# Shaping a nanobody against the CBM21 domain of protein phosphatase 1 regulatory subunit 3B

A surface that sets aromatic rings beside charged side chains poses a double problem: a binder must cover the rings while replacing the water it strips from the charges. The site considered here, on the CBM21 domain of human protein phosphatase 1 regulatory subunit 3B, is such a surface, built largely from loops.

The target sequence is: RNRLQADHVCLENCVLKDKAIAGTVKVQNLAFEKTVKIRMTFDTWKSYTDFPCQYVKDTYAGSDRDTFSFDISLPEKIQSYERMEFAVYYECNGQTYWDSNRGKNYRII

The starting binder, a nanobody of 121 residues, is: QWQLVESGGGLVQAGGSLRLSCTASGFTFSDYAMGWYRQTAGNEREWVAWIYDNGNTIYADSVKGRFTISRDNAKNTVYLQMNSLKPEDTAVYYCAATRVPTPRSRDNYYWGQGTPVTVSS

Here is the predicted structure of the unmutated complex.
Amino acid sequence: RNRLQADHVCLENCVLKDKAIAGTVKVQNLAFEKTVKIRMTFDTWKSYTDFPCQYVKDTYAGSDRDTFSFDISLPEKIQSYERMEFAVYYECNGQTYWDSNRGKNYRII
Amino acid sequence: QWQLVESGGGLVQAGGSLRLSCTASGFTFSDYAMGWYRQTAGNEREWVAWIYDNGNTIYADSVKGRFTISRDNAKNTVYLQMNSLKPEDTAVYYCAATRVPTPRSRDNYYWGQGTPVTVSS
């Protein structure tokens, strides 16, 4: 909540499924045109992939926030010494904002 | 074969008001967010205001408090009420339509042909 006002983007919830991770992201409505992505590594940041998040339609007006969702398939196996982590990326109105869990990222166990 | 047709542009003195209209056809208007952009010669189009299909609105900082976007789904029409006009508001105003907030691209938006607005000092 307070992170959203400070950082303009935050992971709202996240659920680990059997072979996927899904969740929602809240962003401040700074402009209409938005890009929201999950930047995720499967190899301890030796590489990464950006997965686009999808807008979640709001039935009622009056919010200064928008919601995006993701549902990302995870690899069946990774090396036991590797970590899966992600951060949330939000670009709006010519500016880029991150929720990186205060620099630690979000680790998938 | 969708169509967006703007109207209401013209010449007005600073401090005056204009109301732009954009009438849509060829798609289900109530499912679309509608917006207004403006463009001056030699510059990219800049966004002005958007109204979501649920009625939620958002404005560029340069027009907040002076411009009001609204929609009438029964008439397939979006409006831009422009008050307290300044010479800086001089531009060609374009209507836009899209289903969801996404990055702008040629293929994401329906665009009108534009209606010119001139604000004299």
């Amino acid at each position: 909540r307070n992170r959203l006002q400070a950082d303009h983007v935050c992971l709202e919830n996240c659920v680990l499924k059997d072979k996927a991770i899904a969740g929602t992201v809240k962003v401040q409505n700074l402009a209409f045109e938005k890009t929201v992505k999950i930047r995720m590594t499967f190899d301890t940041w030796k590489s990464y992939t950006d997965f686009p998040c999808q807008y979640v339609k709001d039935t009622y007006a009056g919010s200064d926030r928008d919601t995006f969702s993701f549902d990302i398939s995870l690899p069946e196996k990774i090396q036991s010494y590797e970590r899966m982590e992600f951060a949330v990326y939000y670009e709006c109105n010519g500016q880029t904002y991150w929720d990186s869990n205060r620099g630690k990222n979000y680790r998938i166990i | 074969q969708w169509q967006l047709v703007e109207s209401g542009g013209g010449l007005v003195q600073a401090g005056g008001s204009l109301r732009l209209s954009c009438t849509a056809s060829g798609f289900t208007f109530s499912d679309y967010a509608m917006g207004w952009y403006r463009q001056t010669a030699g510059n990219e189009r800049e966004w002005v205001a958007w109204i979501y299909d649920n009625g939620n609105t958002i404005y560029a900082d340069s027009v907040k408090g002076r411009f009001t976007i609204s929609r009438d789904n029964a008439k397939n029409t979006v409006y831009l009420q422009m008050n307290s006009l300044k010479p800086e508001d001089t531009a060609v105003y374009y209507c836009a339509a899209t289903r969801v907030p996404t990055p702008r691209s040629r293929d994401n938006y329906y665009w009108g042909q534009g209606t010119p607005v001139t604000v004299s000092s």

All structures and changes in binding described here are computed predictions, not experimental observations. Numbering runs sequentially along each chain and follows no antibody scheme. Each design is made from the incumbent, the best design so far, and compared with it.

## CDR2 and CDR3 around the target's F32 and E33

The first design combines Y52R and P103Y. In CDR2, Y52 hydrogen-bonds to the target's N29, K34 and D66 and lies against F32 and D66; in CDR3, P103 rests on target K34. The takeaway for this pair is that predicted binding improves, and both edits are carried forward. R52 hydrogen-bonds to target N29 and Y55 and forms a salt bridge with D66, which may outweigh its closeness to the positive K34. Y103 lies against target E33, and its backbone bonds to that of K34. Either edit could supply the gain.

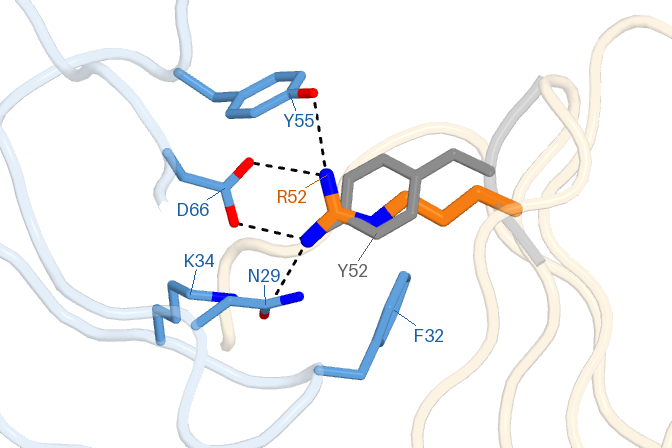
Y52R is shown with target N29, F32, K34, Y55 and D66, with the old side chain in gray, the new one in orange and target residues in blue. Each close-up shows one of several predicted models, with close polar atoms joined by dashes; the text goes by what most predictions agree on, which may be fewer bonds.

V100D and Y109H both alter CDR3, where V100 grazes target F32 and Y55, and Y109 both contacts and hydrogen-bonds to target E33. Relative to the incumbent, this design is predicted to bind far worse. It cannot be placed reliably on the target, so its contacts are unknown. The shorter histidine may fail to reach E33, although the edits are not separated.

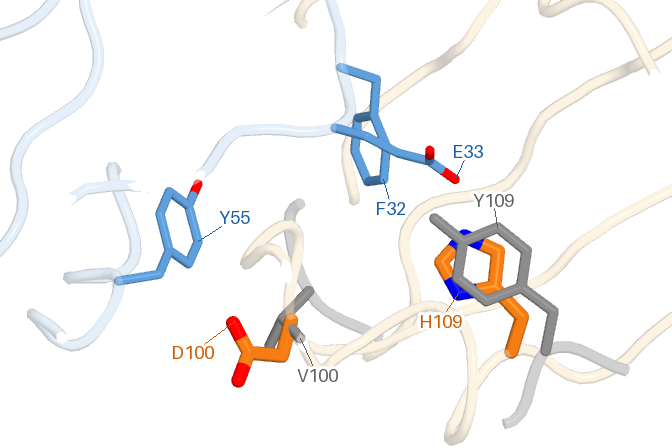
Y109H and V100D are shown with target F32, E33 and Y55.

W50I replaces a CDR2 tryptophan that lies against target F32. Its predicted effect on binding is a large impairment. No dependable pose emerges, but the edit stands alone, suggesting that a small branched side chain cannot cover the phenyl ring as the broad indole does.

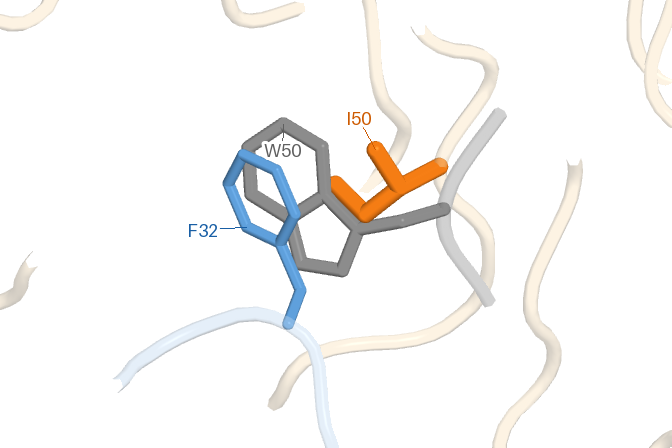
W50I is shown beside target F32.

The next design pairs W50S, at that same contact with F32, with T102Y, which replaces a CDR3 threonine resting on target F68. According to the prediction, these edits make the binder much worse at holding the target. Its placement is uncertain. Loss of the indole is a plausible cause, though the larger tyrosine may also crowd its surroundings.

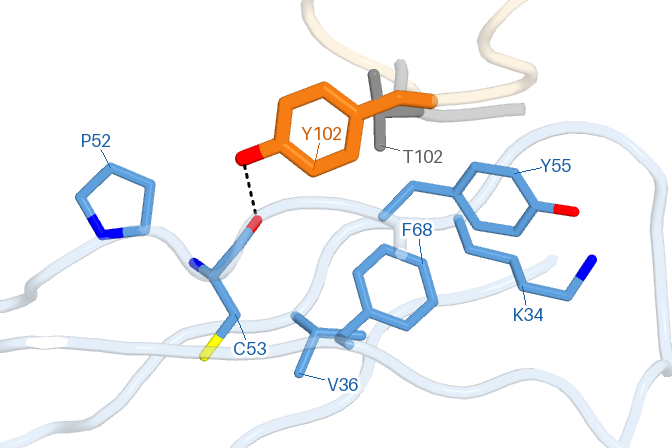
T102Y is shown among target K34, V36, P52, C53, Y55 and F68.

N56T changes a CDR2 residue touching target S63, while Y109H again replaces the tyrosine bonded to target E33. Should these edits be adopted, the target is expected to be held far more weakly. There is no trustworthy complex to inspect. Suspicion falls on Y109H, now shared by two poor designs, but a cost from N56T remains possible.

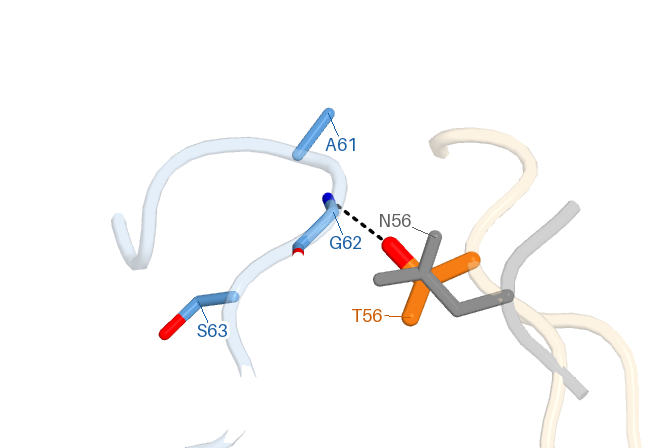
N56T is shown with target A61, G62 and S63.

In CDR3, R104F replaces an arginine with no persistent target contact, and Y109K offers target E33 a lysine in place of its tyrosine partner. Judged against the incumbent, the pair confers greatly diminished binding in the prediction. No clear pose results. If position 109 is responsible, an opposite charge apparently cannot substitute for the ring and hydroxyl.

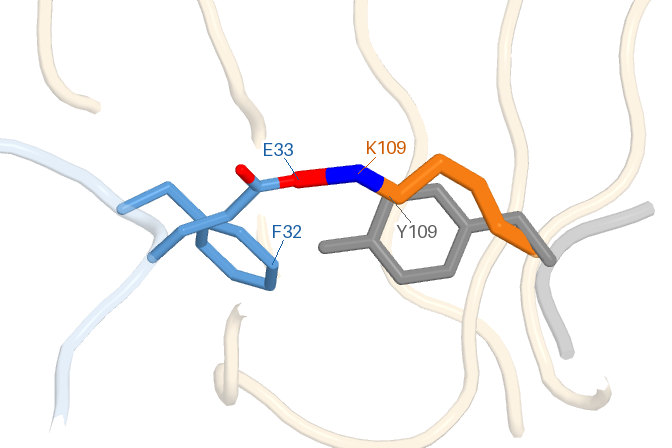
Y109K is shown with target F32 and E33.

W50M and N56L put flexible nonpolar side chains where CDR2 meets target F32 and S63, respectively. The takeaway here is that predicted binding deteriorates sharply. The binding geometry is unresolved and the edits are confounded, but the result again fits a need for a large, flat ring at position 50.

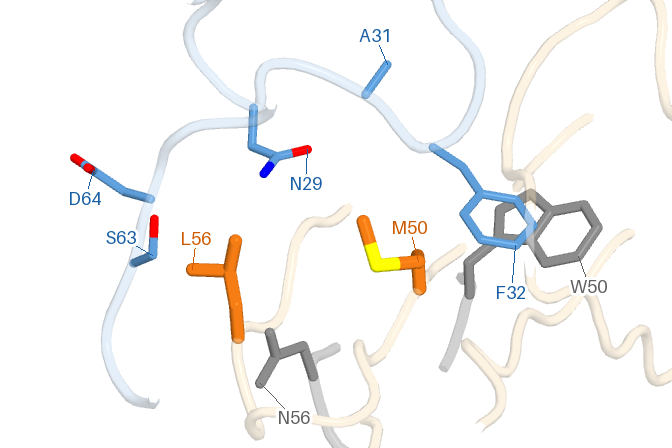
N56L and W50M are shown with target N29, A31, F32, S63 and D64.

## The polar flanks and the target's Y55

D53S and N56S both edit CDR2, where D53 forms a salt bridge with target K57 and N56 touches target S63. Relative to the incumbent, the design is expected to bind worse. S53 only brushes target K57 and D58, and S56 skims A61 through S63. The binder's N54, Y103 and R104 gain contacts with target D58, K34 and P52, respectively, while its P101 loses a backbone hydrogen bond to K34. These gains seem not to repay the loss of that bond and the salt bridge.

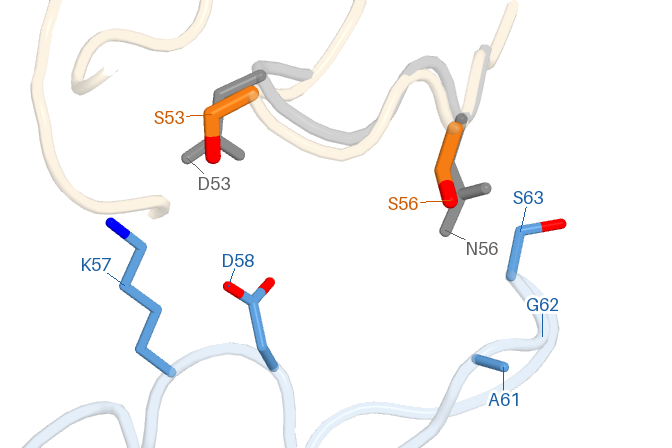
N56S and D53S are shown with target K57, D58, A61, G62 and S63.

R106Y replaces a CDR3 arginine that forms a salt bridge with target E33. The computed effect on binding is a severe impairment. Without a reliable pose the cause is conjecture, but a bulky, rigid phenol may be unable to fit here while presenting its hydroxyl to the carboxylate.

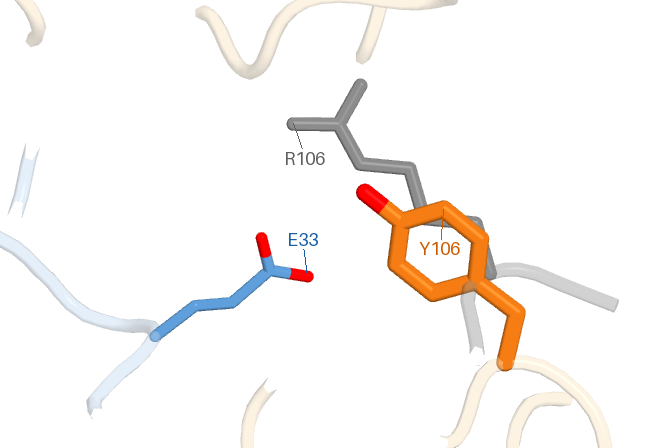
R106Y is shown beside target E33.

V100D returns, now with N108D, also in CDR3. V100 makes only glancing contact with target F32 and Y55, and N108 has no lasting target partner. According to the prediction, the pair makes the binder far better at holding the target, and this design becomes the incumbent. D100 settles against target Y55, the binder's T102 gains a hydrogen bond to the Y55 backbone, and D108 remains without a steady contact. The loop may be better seated, though neither edit can take sole credit. The result also points to Y109H as the liability when it accompanies V100D.

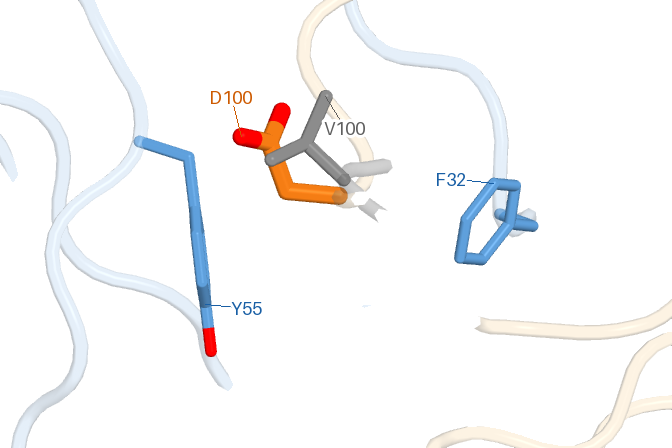
V100D is shown with target F32 and Y55.

N56S and D100H change a residue that grazes target S63 and the new aspartate against target Y55. Should they be adopted, the modelled hold on the target weakens. S56 still grazes S63, H100 still meets Y55, and the binder's Y103 gains a backbone hydrogen bond to target T35. However, T102 loses its bond to the Y55 backbone, suggesting that touching Y55 is not enough to seat the loop.

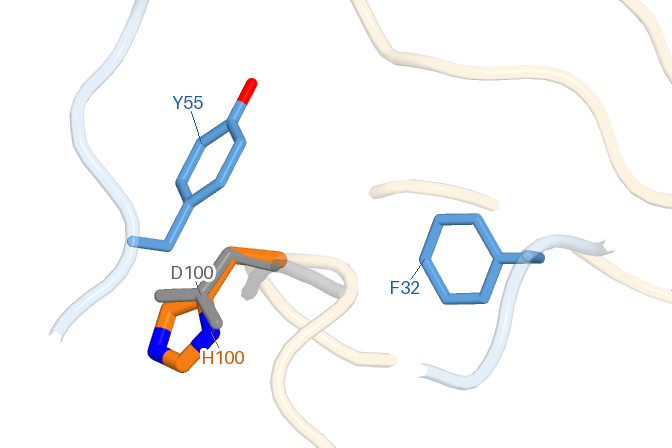
D100H is shown with target F32 and Y55.

R106H revisits the arginine paired with target E33. Judged against the incumbent, it confers improved predicted binding and is carried forward. A hydrogen bond from H106 to E33 replaces the salt bridge. Since histidine is usually neutral, a full positive charge seems unnecessary; a compact donor may fit better than either the long arginine or the larger tyrosine.

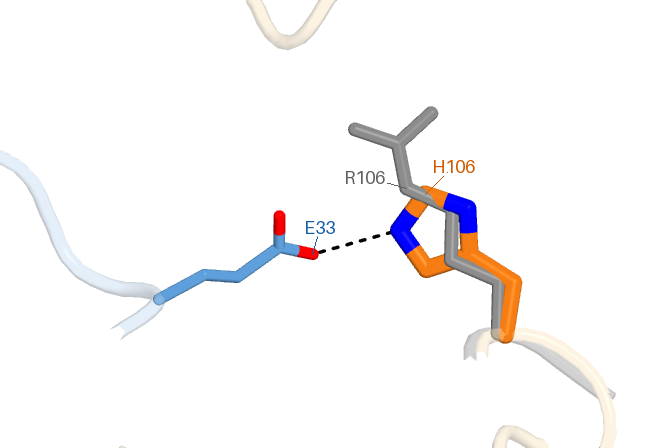
R106H is shown beside target E33.

## The nonpolar contacts and their rim

I58L alters a CDR2 residue lying across target N29, A31 and F32. It comes with Y103T, at a tyrosine that rests on target E33 and bonds through its backbone to K34 and T35. The predicted effect on binding is a large impairment. No convincing complex forms in the prediction. Altered branching at 58, loss of the ring at 103, or both could spoil the fit.

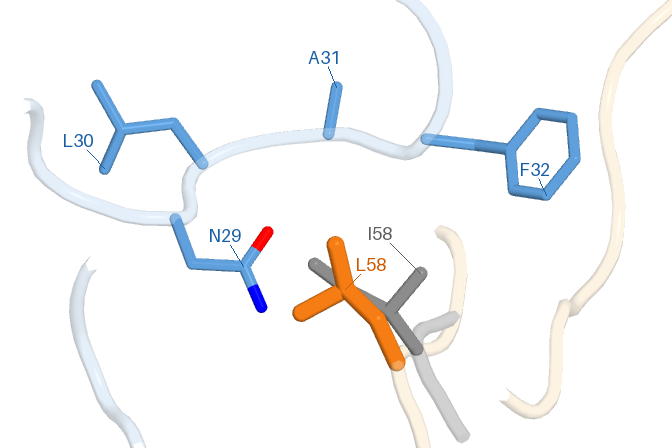
I58L is shown with target N29, L30, A31 and F32.

D100V restores valine opposite target Y55, while P101D replaces a CDR3 proline that contacts target F32 and Y55 and shares a backbone hydrogen bond with K34. According to the prediction, the binder becomes far worse at holding the target. Its pose is too uncertain to interpret. The reversion may undo an earlier gain, and D101 would trade a rigid nonpolar ring for a charge beside aromatic residues.

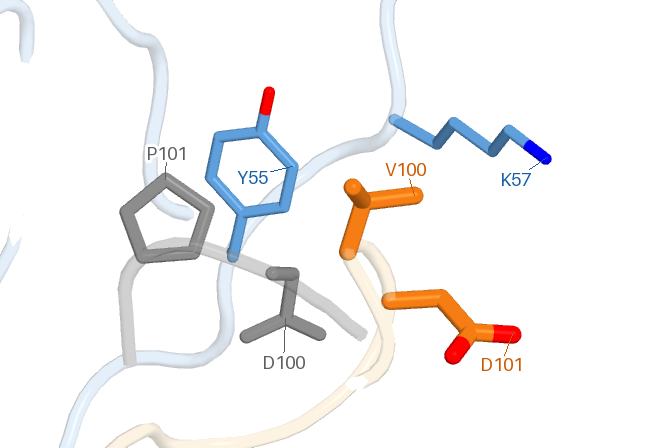
P101D and D100V are shown with target Y55 and K57, with the old binder laid onto the new pose.

W50V and Y109R replace the aromatic partners of target F32 and E33, respectively. Should both be adopted, the target is predicted to be held much more weakly. No new contacts can be assigned with confidence, but the result agrees with the other substitutions at these positions, where neither hydrophobicity nor positive charge appears sufficient.

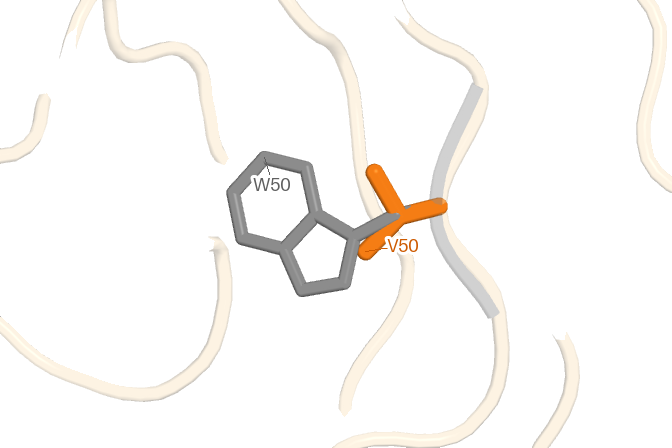
W50V is shown with the old binder laid onto the new pose.

N56S is next paired with D100L, again changing the light contact with target S63 and the closer one with Y55. Relative to the incumbent, this design is computed to bind far worse. S56 only brushes target G62, and L100 scarcely reaches F32 and Y55. The binder's N54 gains a hydrogen bond to the backbone of target Y60, but T102 and R104 lose theirs to the target's Y55 backbone and Q54. Leucine, like histidine and valine, may not support the loop arrangement seen with aspartate, although N56S could contribute.

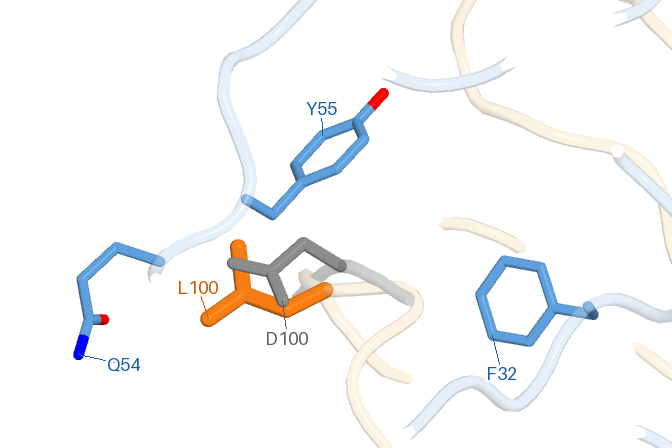
D100L is shown with target F32, Q54 and Y55.

N56F enlarges the residue that grazes target S63, and R104N shortens an arginine that now hydrogen-bonds to target Q54. Judged against the incumbent, the pair confers greatly diminished predicted binding. With no reliable structure, crowding at 56 and lost reach at 104 remain untested explanations.

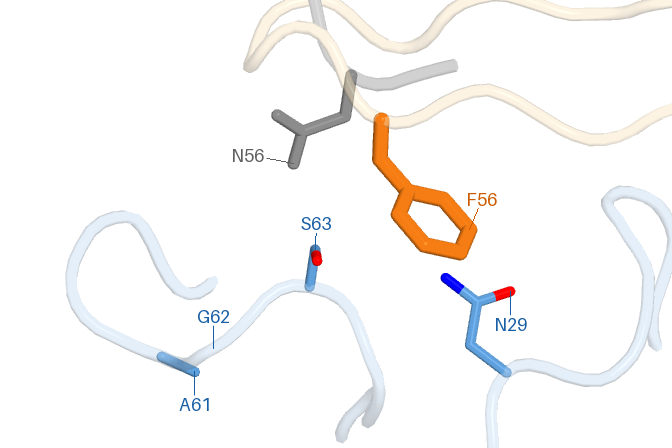
N56F is shown with target N29, A61, G62 and S63.

## The interface as a whole

The best design overall carries Y52R, V100D, P103Y, R106H and N108D. It is predicted to bind far better than the starting nanobody, and its interface is modelled with confidence.

Its sequence is: QWQLVESGGGLVQAGGSLRLSCTASGFTFSDYAMGWYRQTAGNEREWVAWIRDNGNTIYADSVKGRFTISRDNAKNTVYLQMNSLKPEDTAVYYCAATRDPTYRSHDDYYWGQGTPVTVSS

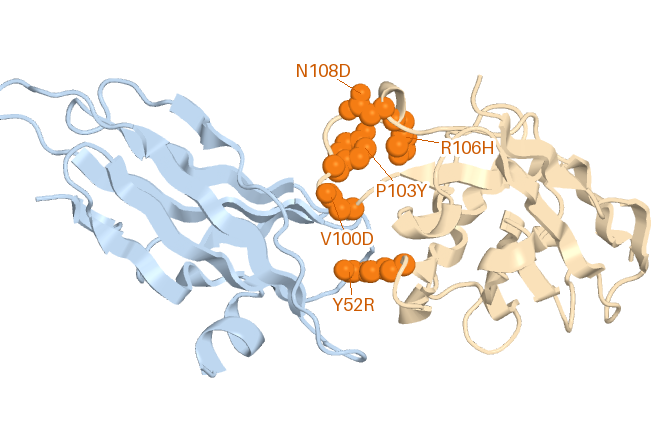
The whole final complex is shown with the target in pale blue, the binder in pale orange and the side chains that differ from the start as orange spheres.

The predictions favor a binder that surrounds target F32 with a broad indole at position 50, supported by I58 and P101. For target E33 they favor hydrogen-bond donors: tyrosine at 109, a compact histidine at 106 and the framework's unedited Y37, with Y103 alongside. On the flanks, the preferred design pairs R52 with target D66 and D53 with target K57. Near target Y55 it uses aspartate at 100, introduced together with D108, while T102 and R104 supply hydrogen bonds.

The predictions argue most directly against isoleucine at 50 and tyrosine at 106. On the less certain evidence of paired edits, they also discourage other replacements of W50, exchanging Y109 for histidine or a positive side chain, and putting a nonpolar residue at 100 or a negative charge at 101. No design that changes N56 is favored, but that position is never edited alone.